Changing a minibinder against a coral GTP binding protein

The target is a GTP binding protein from Scleractinia, or possibly one domain of it: MVLTDPVQKPRSCLGFWADVFLLFHTTSISKRFQATVYIGNVIQTAVIEEMNKDSLRTGQRAKVRFRFIKQPEYIRQGSRIFFREGHTKGVGQVLNVIIHNPDTDR

The starting minibinder: GYKGLSKAELKKIAAALLRRAFDLYDETKAAGLTSSEEQIAAAKKINKVVDEYDDVLDDIEALEAKQSV

Predicted complex (target, then binder):
């Protein structure tokens, strides 16, 4: 349950791990899949860089590492995720963020 | 549908639809479904709500694009 976890302060990140549930895709998605990710008021394209499965089909869940492709964003652990690309749709929740330090993102 | 609604009204509807979708997502996680048939049925149930949300998002994004420069 989302409300059972402490809400973390937002952290600047390019990458984050999420638990995702694929709602619709005609075949399967895998690493390098790109979609628009909606997390609160953050809307940006992200790419799947890692999955704990080789591929993900409709009705399946996986742990997935997203990377924002344009700019770092401020997001919180536990945040709800919606993602879409064309007819492909999924929902999920941020498991943890990969901290982006501006001094090291050169 | 939602034709003729303001951006603010569409955002309220979108928030309600998304809340409903995530309530179903939480229920699906708690159920611990293991069969492909059950998993696909759960995905379809959530996807019906998310399809409506997706349509509302498209309307909001269209209004926001008209508001840019």
């Amino acid at each position: 349950m989302v409300l059972t976890d402490p809400v973390q302060k937002p952290r600047s990140c390019l990458g984050f791990w999420a638990d995702v549930f694929l709602l619709f895709h005609t075949t399967s998605i895998s690493k390098r899949f790109q979609a628009t990710v909606y997390i609160g008021n953050v809307i940006q394209t992200a790419v799947i860089e890692e999955m704990n499965k080789d591929s993900l089909r409709t009705g399946q869940r996986a742990k997935v590492r997203f990377r924002f492709i344009k700019q770092p964003e401020y997001i919180r652990q536990g945040s709800r995720i919606f993602f879409r690309e064309g007819h492909t749709k999924g929902v999920g929740q941020v498991l943890n963020v990969i901290i982006h330090n501006p001094d090291t993102d050169r | 549908g939602y034709k003729g609604l303001s951006k603010a009204e569409l955002k309220k509807i979108a928030a309600a639809l998304l809340r409903r979708a995530f309530d179903l997502y939480d229920e699906t996680k708690a159920a611990g479904l293991t069969s492909s048939e059950e998993q696909i049925a759960a995905a379809k149930k959530i996807n019906k709500v998310v399809d409506e949300y997706d349509d509302v998002l498209d309307d909001i994004e269209a209004l926001e694009a008209k508001q840019s420069v």

All structures and binding effects described here were computed, so however plausible they seem, they are predictions and not measurements.

The first design changed binder tyrosine 25 to glutamine and leucine 57 to isoleucine. Tyr25, in the first helix, hydrogen-bonded to target Asp19 and lay against Phe21, Val91 and Gly92. Leu57, in the second, met target Tyr38, Phe82 and Arg84. Predicted binding was reduced. Gln25 kept only Val91 and Ile57 just grazed Arg84, so lost packing at either site could have been responsible.

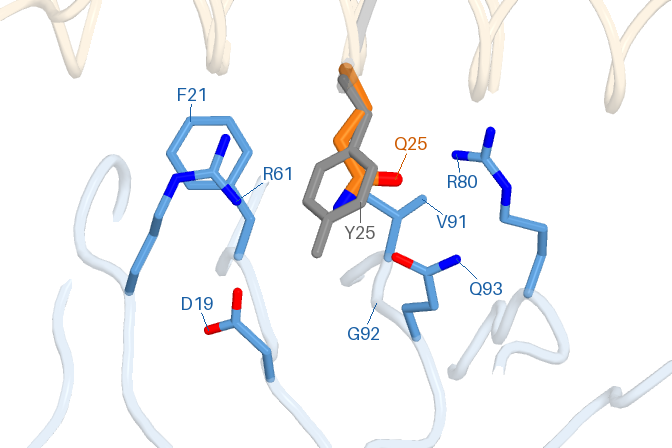
Tyrosine 25 to glutamine, with the old side chain gray, the new one orange, and target residues including Asp19, Phe21 and Val91 blue. The close-ups each come from a single predicted structure, whose polar contacts are dashed; the text goes by what most predictions agree on, which may be fewer bonds.

The next design changed tyrosine 53 to tryptophan and glutamate 61 to asparagine. Tyr53 rested on target Phe82, and Glu61 formed a salt bridge with target Arg84. Predicted binding was essentially unchanged, and the start remained the incumbent. The larger ring also reached target Tyr38, while Asn61 lost the bridge. The effects may have been small or may have cancelled.

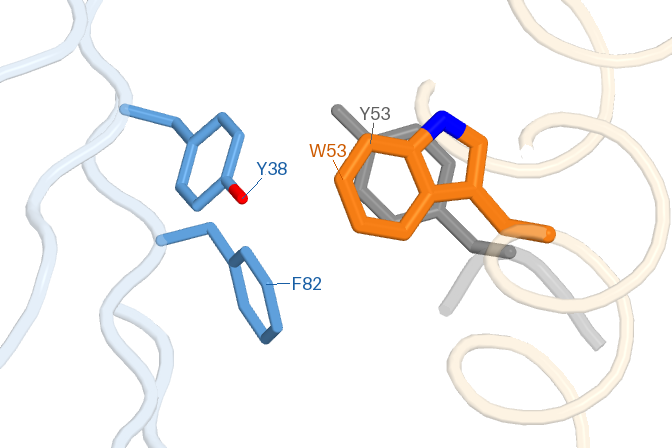
Tyrosine 53 to tryptophan, beside target Tyr38 and Phe82.

Binder alanine 21, which had no steady target contact, was changed to isoleucine. The design performed about like the incumbent in silico. Ile21 only brushed target Val91, probably burying too little surface to matter.

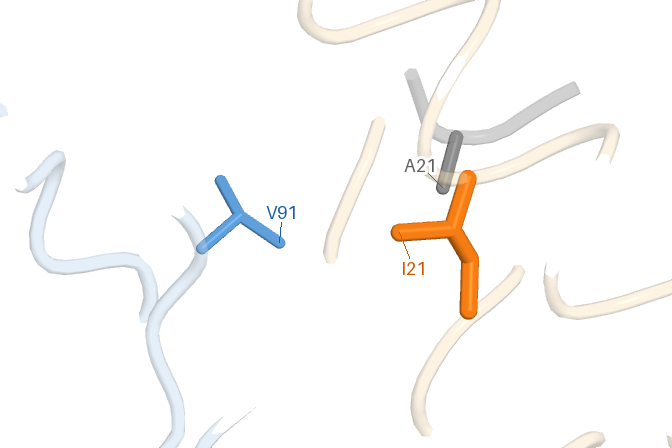
Alanine 21 to isoleucine, near target Val91.

Leucine 57 to histidine was paired with aspartate 58 to leucine. Leu57 lay against target Tyr38, Phe82 and Arg84, and Asp58 bridged to that arginine. Predicted binding held level. Neither new residue kept a steady contact, suggesting that these interactions were dispensable.

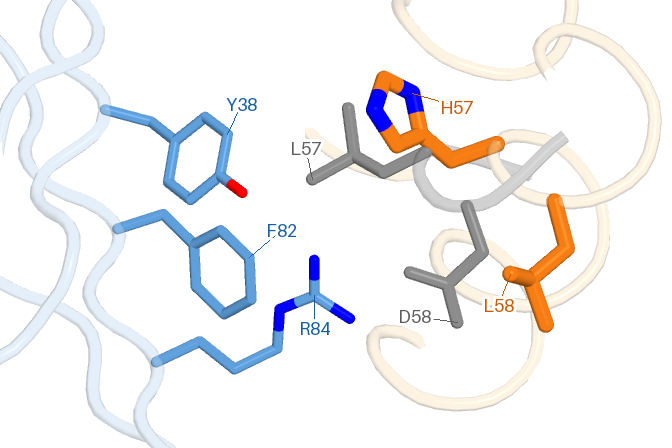
Leucine 57 to histidine and aspartate 58 to leucine, with target Tyr38, Phe82 and Arg84.

Phenylalanine 22, whose ring sat against target Arg80, Ile81 and Val91, was changed to valine. Predicted binding fell sharply. Val22 reached only Arg80. Valine is also hydrophobic, but was probably too short to cover this patch.

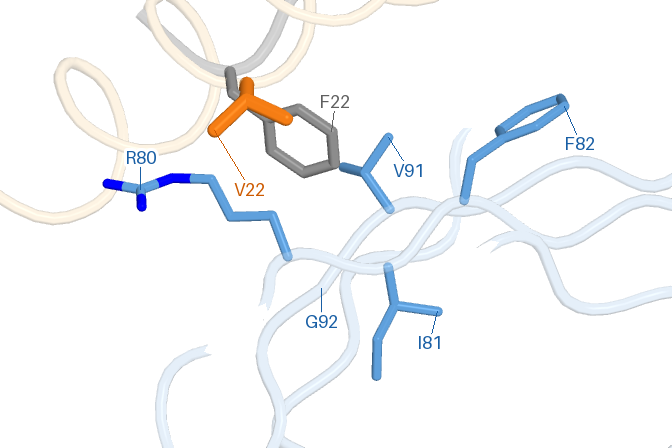
Phenylalanine 22 to valine, with target Arg80, Ile81 and Val91.

Asparagine 47, in the second helix, touched target Leu23 and was changed to leucine. Predicted binding improved, making this design the incumbent. Leu47 kept Leu23 and added target Phe24 and Lys89. A nonpolar side chain likely suited these neighbors, including the lysine's hydrocarbon stem, better than an amide that must shed water to be buried.

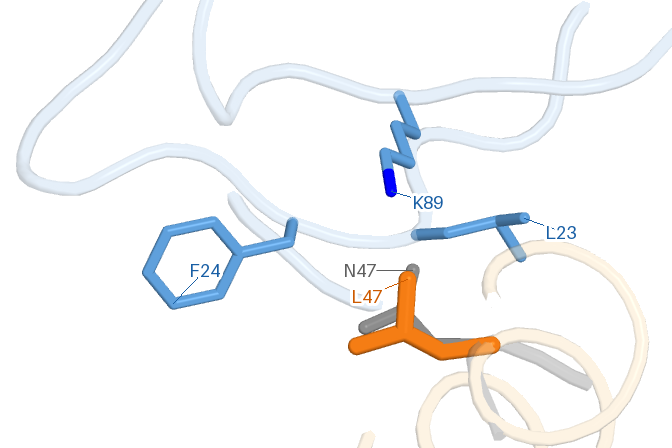
Asparagine 47 to leucine, with target Leu23, Phe24 and Lys89.

Glutamate 52, which made no lasting contact with the target, was changed to aspartate. Predicted binding stayed much the same, and the incumbent stood. Asp52 kept the charge and likewise stayed clear of the target.

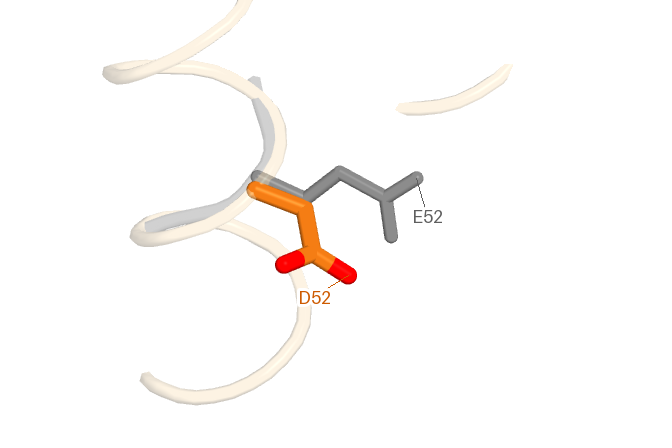
Glutamate 52 to aspartate, with no target residue close enough to draw.

Another design changed phenylalanine 22 to tyrosine and aspartate 54 to tyrosine. Phe22 contacted target Arg80, Ile81 and Val91, while Asp54 formed salt bridges with target Arg84 and Lys89. It underperformed by a wide margin in silico. Tyr22 traded Ile81 for Phe82, and Tyr54 leaned on Arg84 with no charge to offer. The added hydroxyl at 22, the lost bridges, or both may have caused the drop.

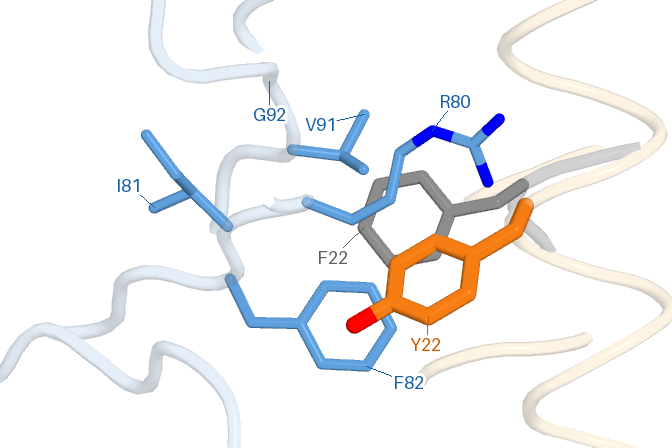
Phenylalanine 22 to tyrosine, with target Arg80, Ile81, Phe82 and Val91.

Leucine 57, now only lightly touching target Tyr38 and Arg84, was changed to isoleucine on its own. Predicted binding was greatly reduced, and the binder could not be placed reliably. Isoleucine branches close to the backbone and may have fitted this helical site poorly. The contacts did not explain so large a loss, especially as histidine had been tolerated here alongside Leu58.

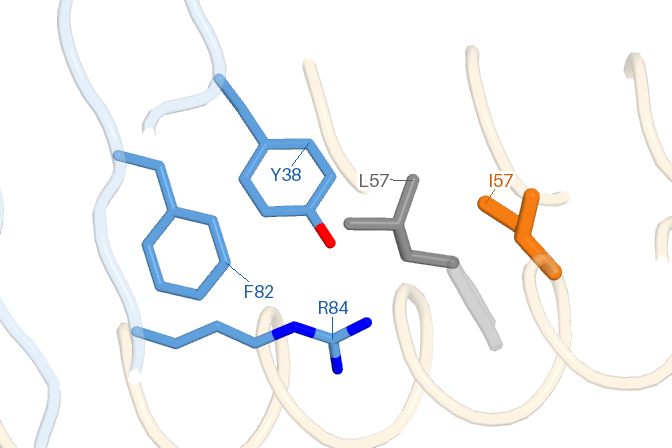
Leucine 57 to isoleucine, laid onto the incumbent's pose near target Tyr38, Phe82 and Arg84.

Glutamine 39, which lay against target Gly59, was changed to isoleucine. The design underperformed in silico. Ile39 kept Gly59 and added target Phe21, so the contacts gave no clear reason for the decline.

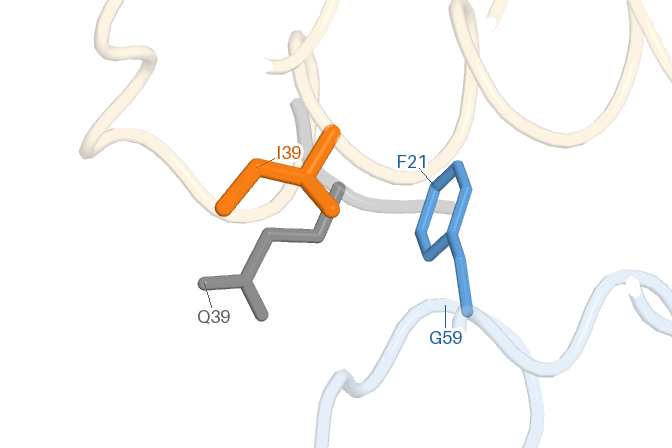
Glutamine 39 to isoleucine, with target Phe21 and Gly59.

Threonine 28 to serine came with leucine 47 to isoleucine. Thr28 touched target Phe21, and Leu47 met target Leu23, Phe24 and Lys89. Predicted binding was about unchanged, so neither change was kept. Ser28 gave up Phe21 for a hydrogen bond to target Arg61. Ile47 retained leucine's partners, suggesting that either aliphatic shape could serve there.

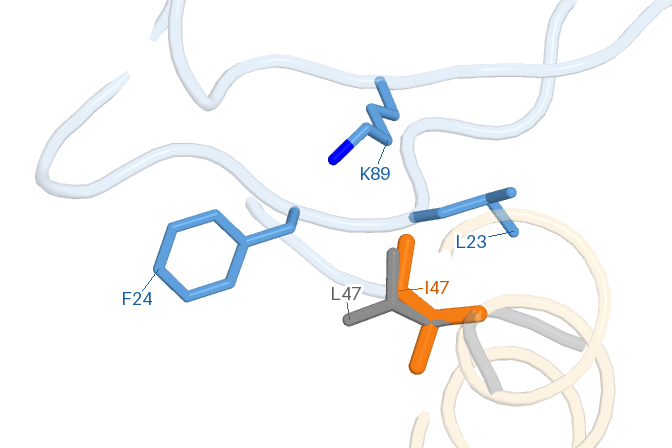
Leucine 47 to isoleucine, with target Leu23, Phe24 and Lys89.

Tyrosine 25 to proline was combined with tyrosine 53 to histidine. Tyr25 hydrogen-bonded to target Asp19 and covered Phe21, Val91, Gly92 and Gln93, while Tyr53 rested on target Phe82. Predicted binding dropped steeply, and no dependable complex emerged. Proline removed a broad ring and, lacking a backbone amide hydrogen, may have disturbed the helix. His53 could also have contributed.

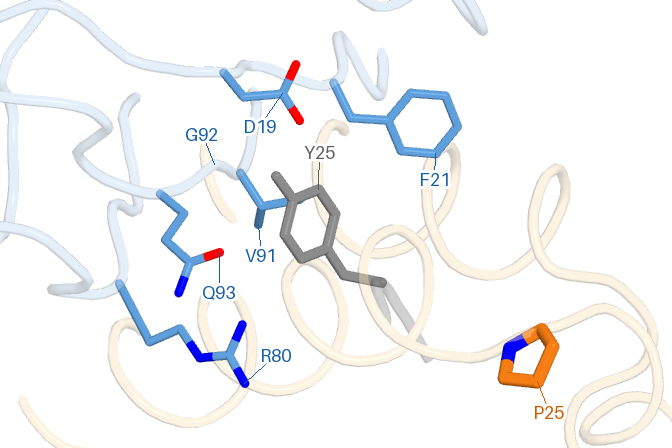
Tyrosine 25 to proline, laid onto the incumbent's pose near target Asp19, Phe21 and Val91.

The next design changed lysine 29 to isoleucine and glutamine 39 to leucine. Lys29 lay against target Arg61, and Gln39 against target Gly59. It outperformed the incumbent in silico and replaced it. Ile29 kept the Arg61 contact without setting one positive charge beside another, and Leu39 shifted to target Phe21. Either could have helped, although reaching Phe21 had not been enough for Ile39. Binder Tyr25 lost its hydrogen bonds to target Asp19, which suggested that they were not essential.

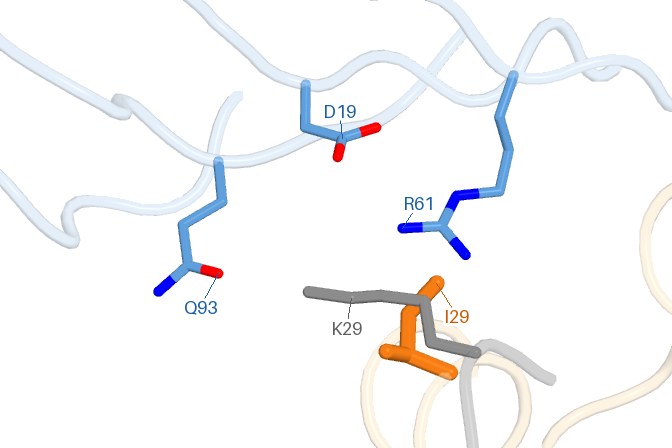
Lysine 29 to isoleucine, with target Asp19, Arg61 and Gln93.

Tyrosine 25 to glutamine was then paired with isoleucine 46 to glutamate. Tyr25 covered target Phe21, Val91 and Gly92, and Ile46 met target Phe21, Leu23 and Val91. Predicted binding was severely reduced, with no trustworthy placement of the binder. Losing the ring and putting a charge against a hydrophobic patch were both plausible causes.

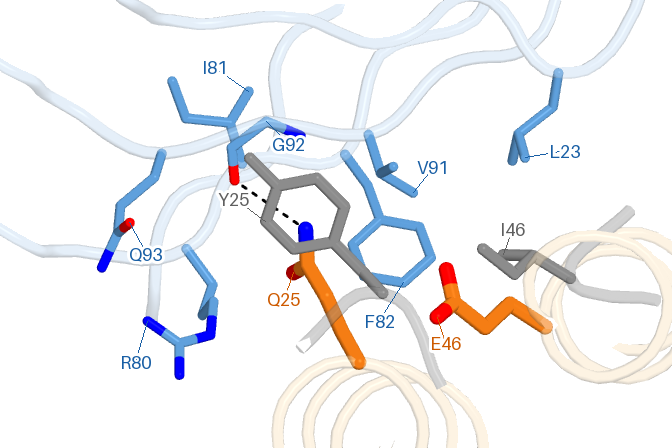
Tyrosine 25 to glutamine and isoleucine 46 to glutamate, with target residues including Leu23, Val91 and Gly92.

Aspartate 26, the salt-bridge partner of target Arg80, was changed to glutamine. This reduced predicted binding. Neutral Gln26 only skimmed target Gln93, and binder Leu39 lost target Phe21. The missing charge pair was the likeliest cause.

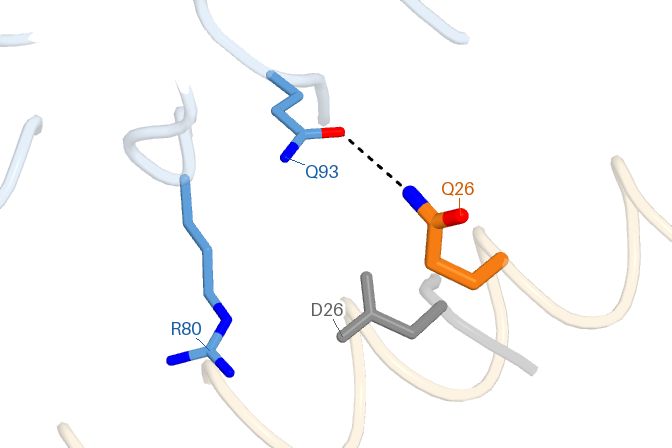
Aspartate 26 to glutamine, with target Arg80 and Gln93.

Alanine 16 to proline was joined with valine 50 to alanine. Ala16, in the first helix, had no steady target contact, whereas Val50 sat against target Leu23, Phe82 and Lys89. Predicted binding improved, and both changes were kept. Pro16 stayed off the target and Ala50 touched valine's partners only faintly, but binder Asp54 gained a backbone hydrogen bond to target Arg84. The smaller residue may have let the second helix settle differently, or proline may have adjusted the first. Neither change was tested alone.

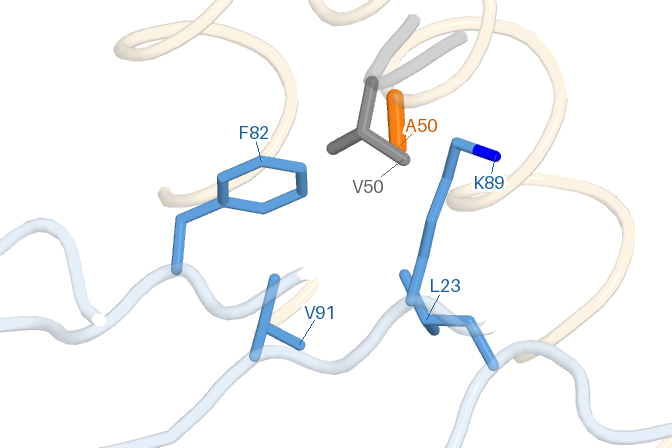
Valine 50 to alanine, with target Leu23, Phe82, Lys89 and Val91.

That design was the best overall. It carried Pro16, Ile29, Leu39, Leu47 and Ala50, had a confidently modelled interface, and far outperformed the start in silico.

Its sequence: GYKGLSKAELKKIAAPLLRRAFDLYDETIAAGLTSSEELIAAAKKILKVADEYDDVLDDIEALEAKQSV

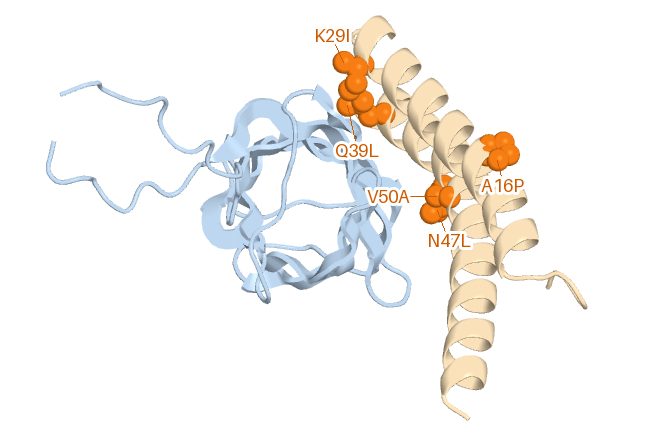
The final complex, with the target pale blue, the binder pale orange, and side chains that differ from the start as orange spheres.

The predictions favored a binder that covered the target's exposed strands with nonpolar side chains. Binder position 22 did best with phenylalanine over target Ile81, Phe82 and Val91, and position 47 with leucine or isoleucine against target Leu23 and Phe24. Binder Tyr25 and Ile46, beside target Phe21, appeared worth keeping, although they were only changed in pairs. Ile29 with Leu39, and Pro16 with Ala50, were favored as combinations.

The predictions also favored acids facing the target's basic residues, most clearly binder Asp26 against Arg80 and probably Asp54 against Arg84 and Lys89. The binder's bridges from positions 58 and 61 seemed expendable. Designs fared poorly in silico with valine at 22, neutral glutamine at 26, or isoleucine at 39 or 57. Evidence from paired changes also argued against tyrosine at 22 or 54, glutamine or proline at 25, histidine at 53, and a negative charge at 46.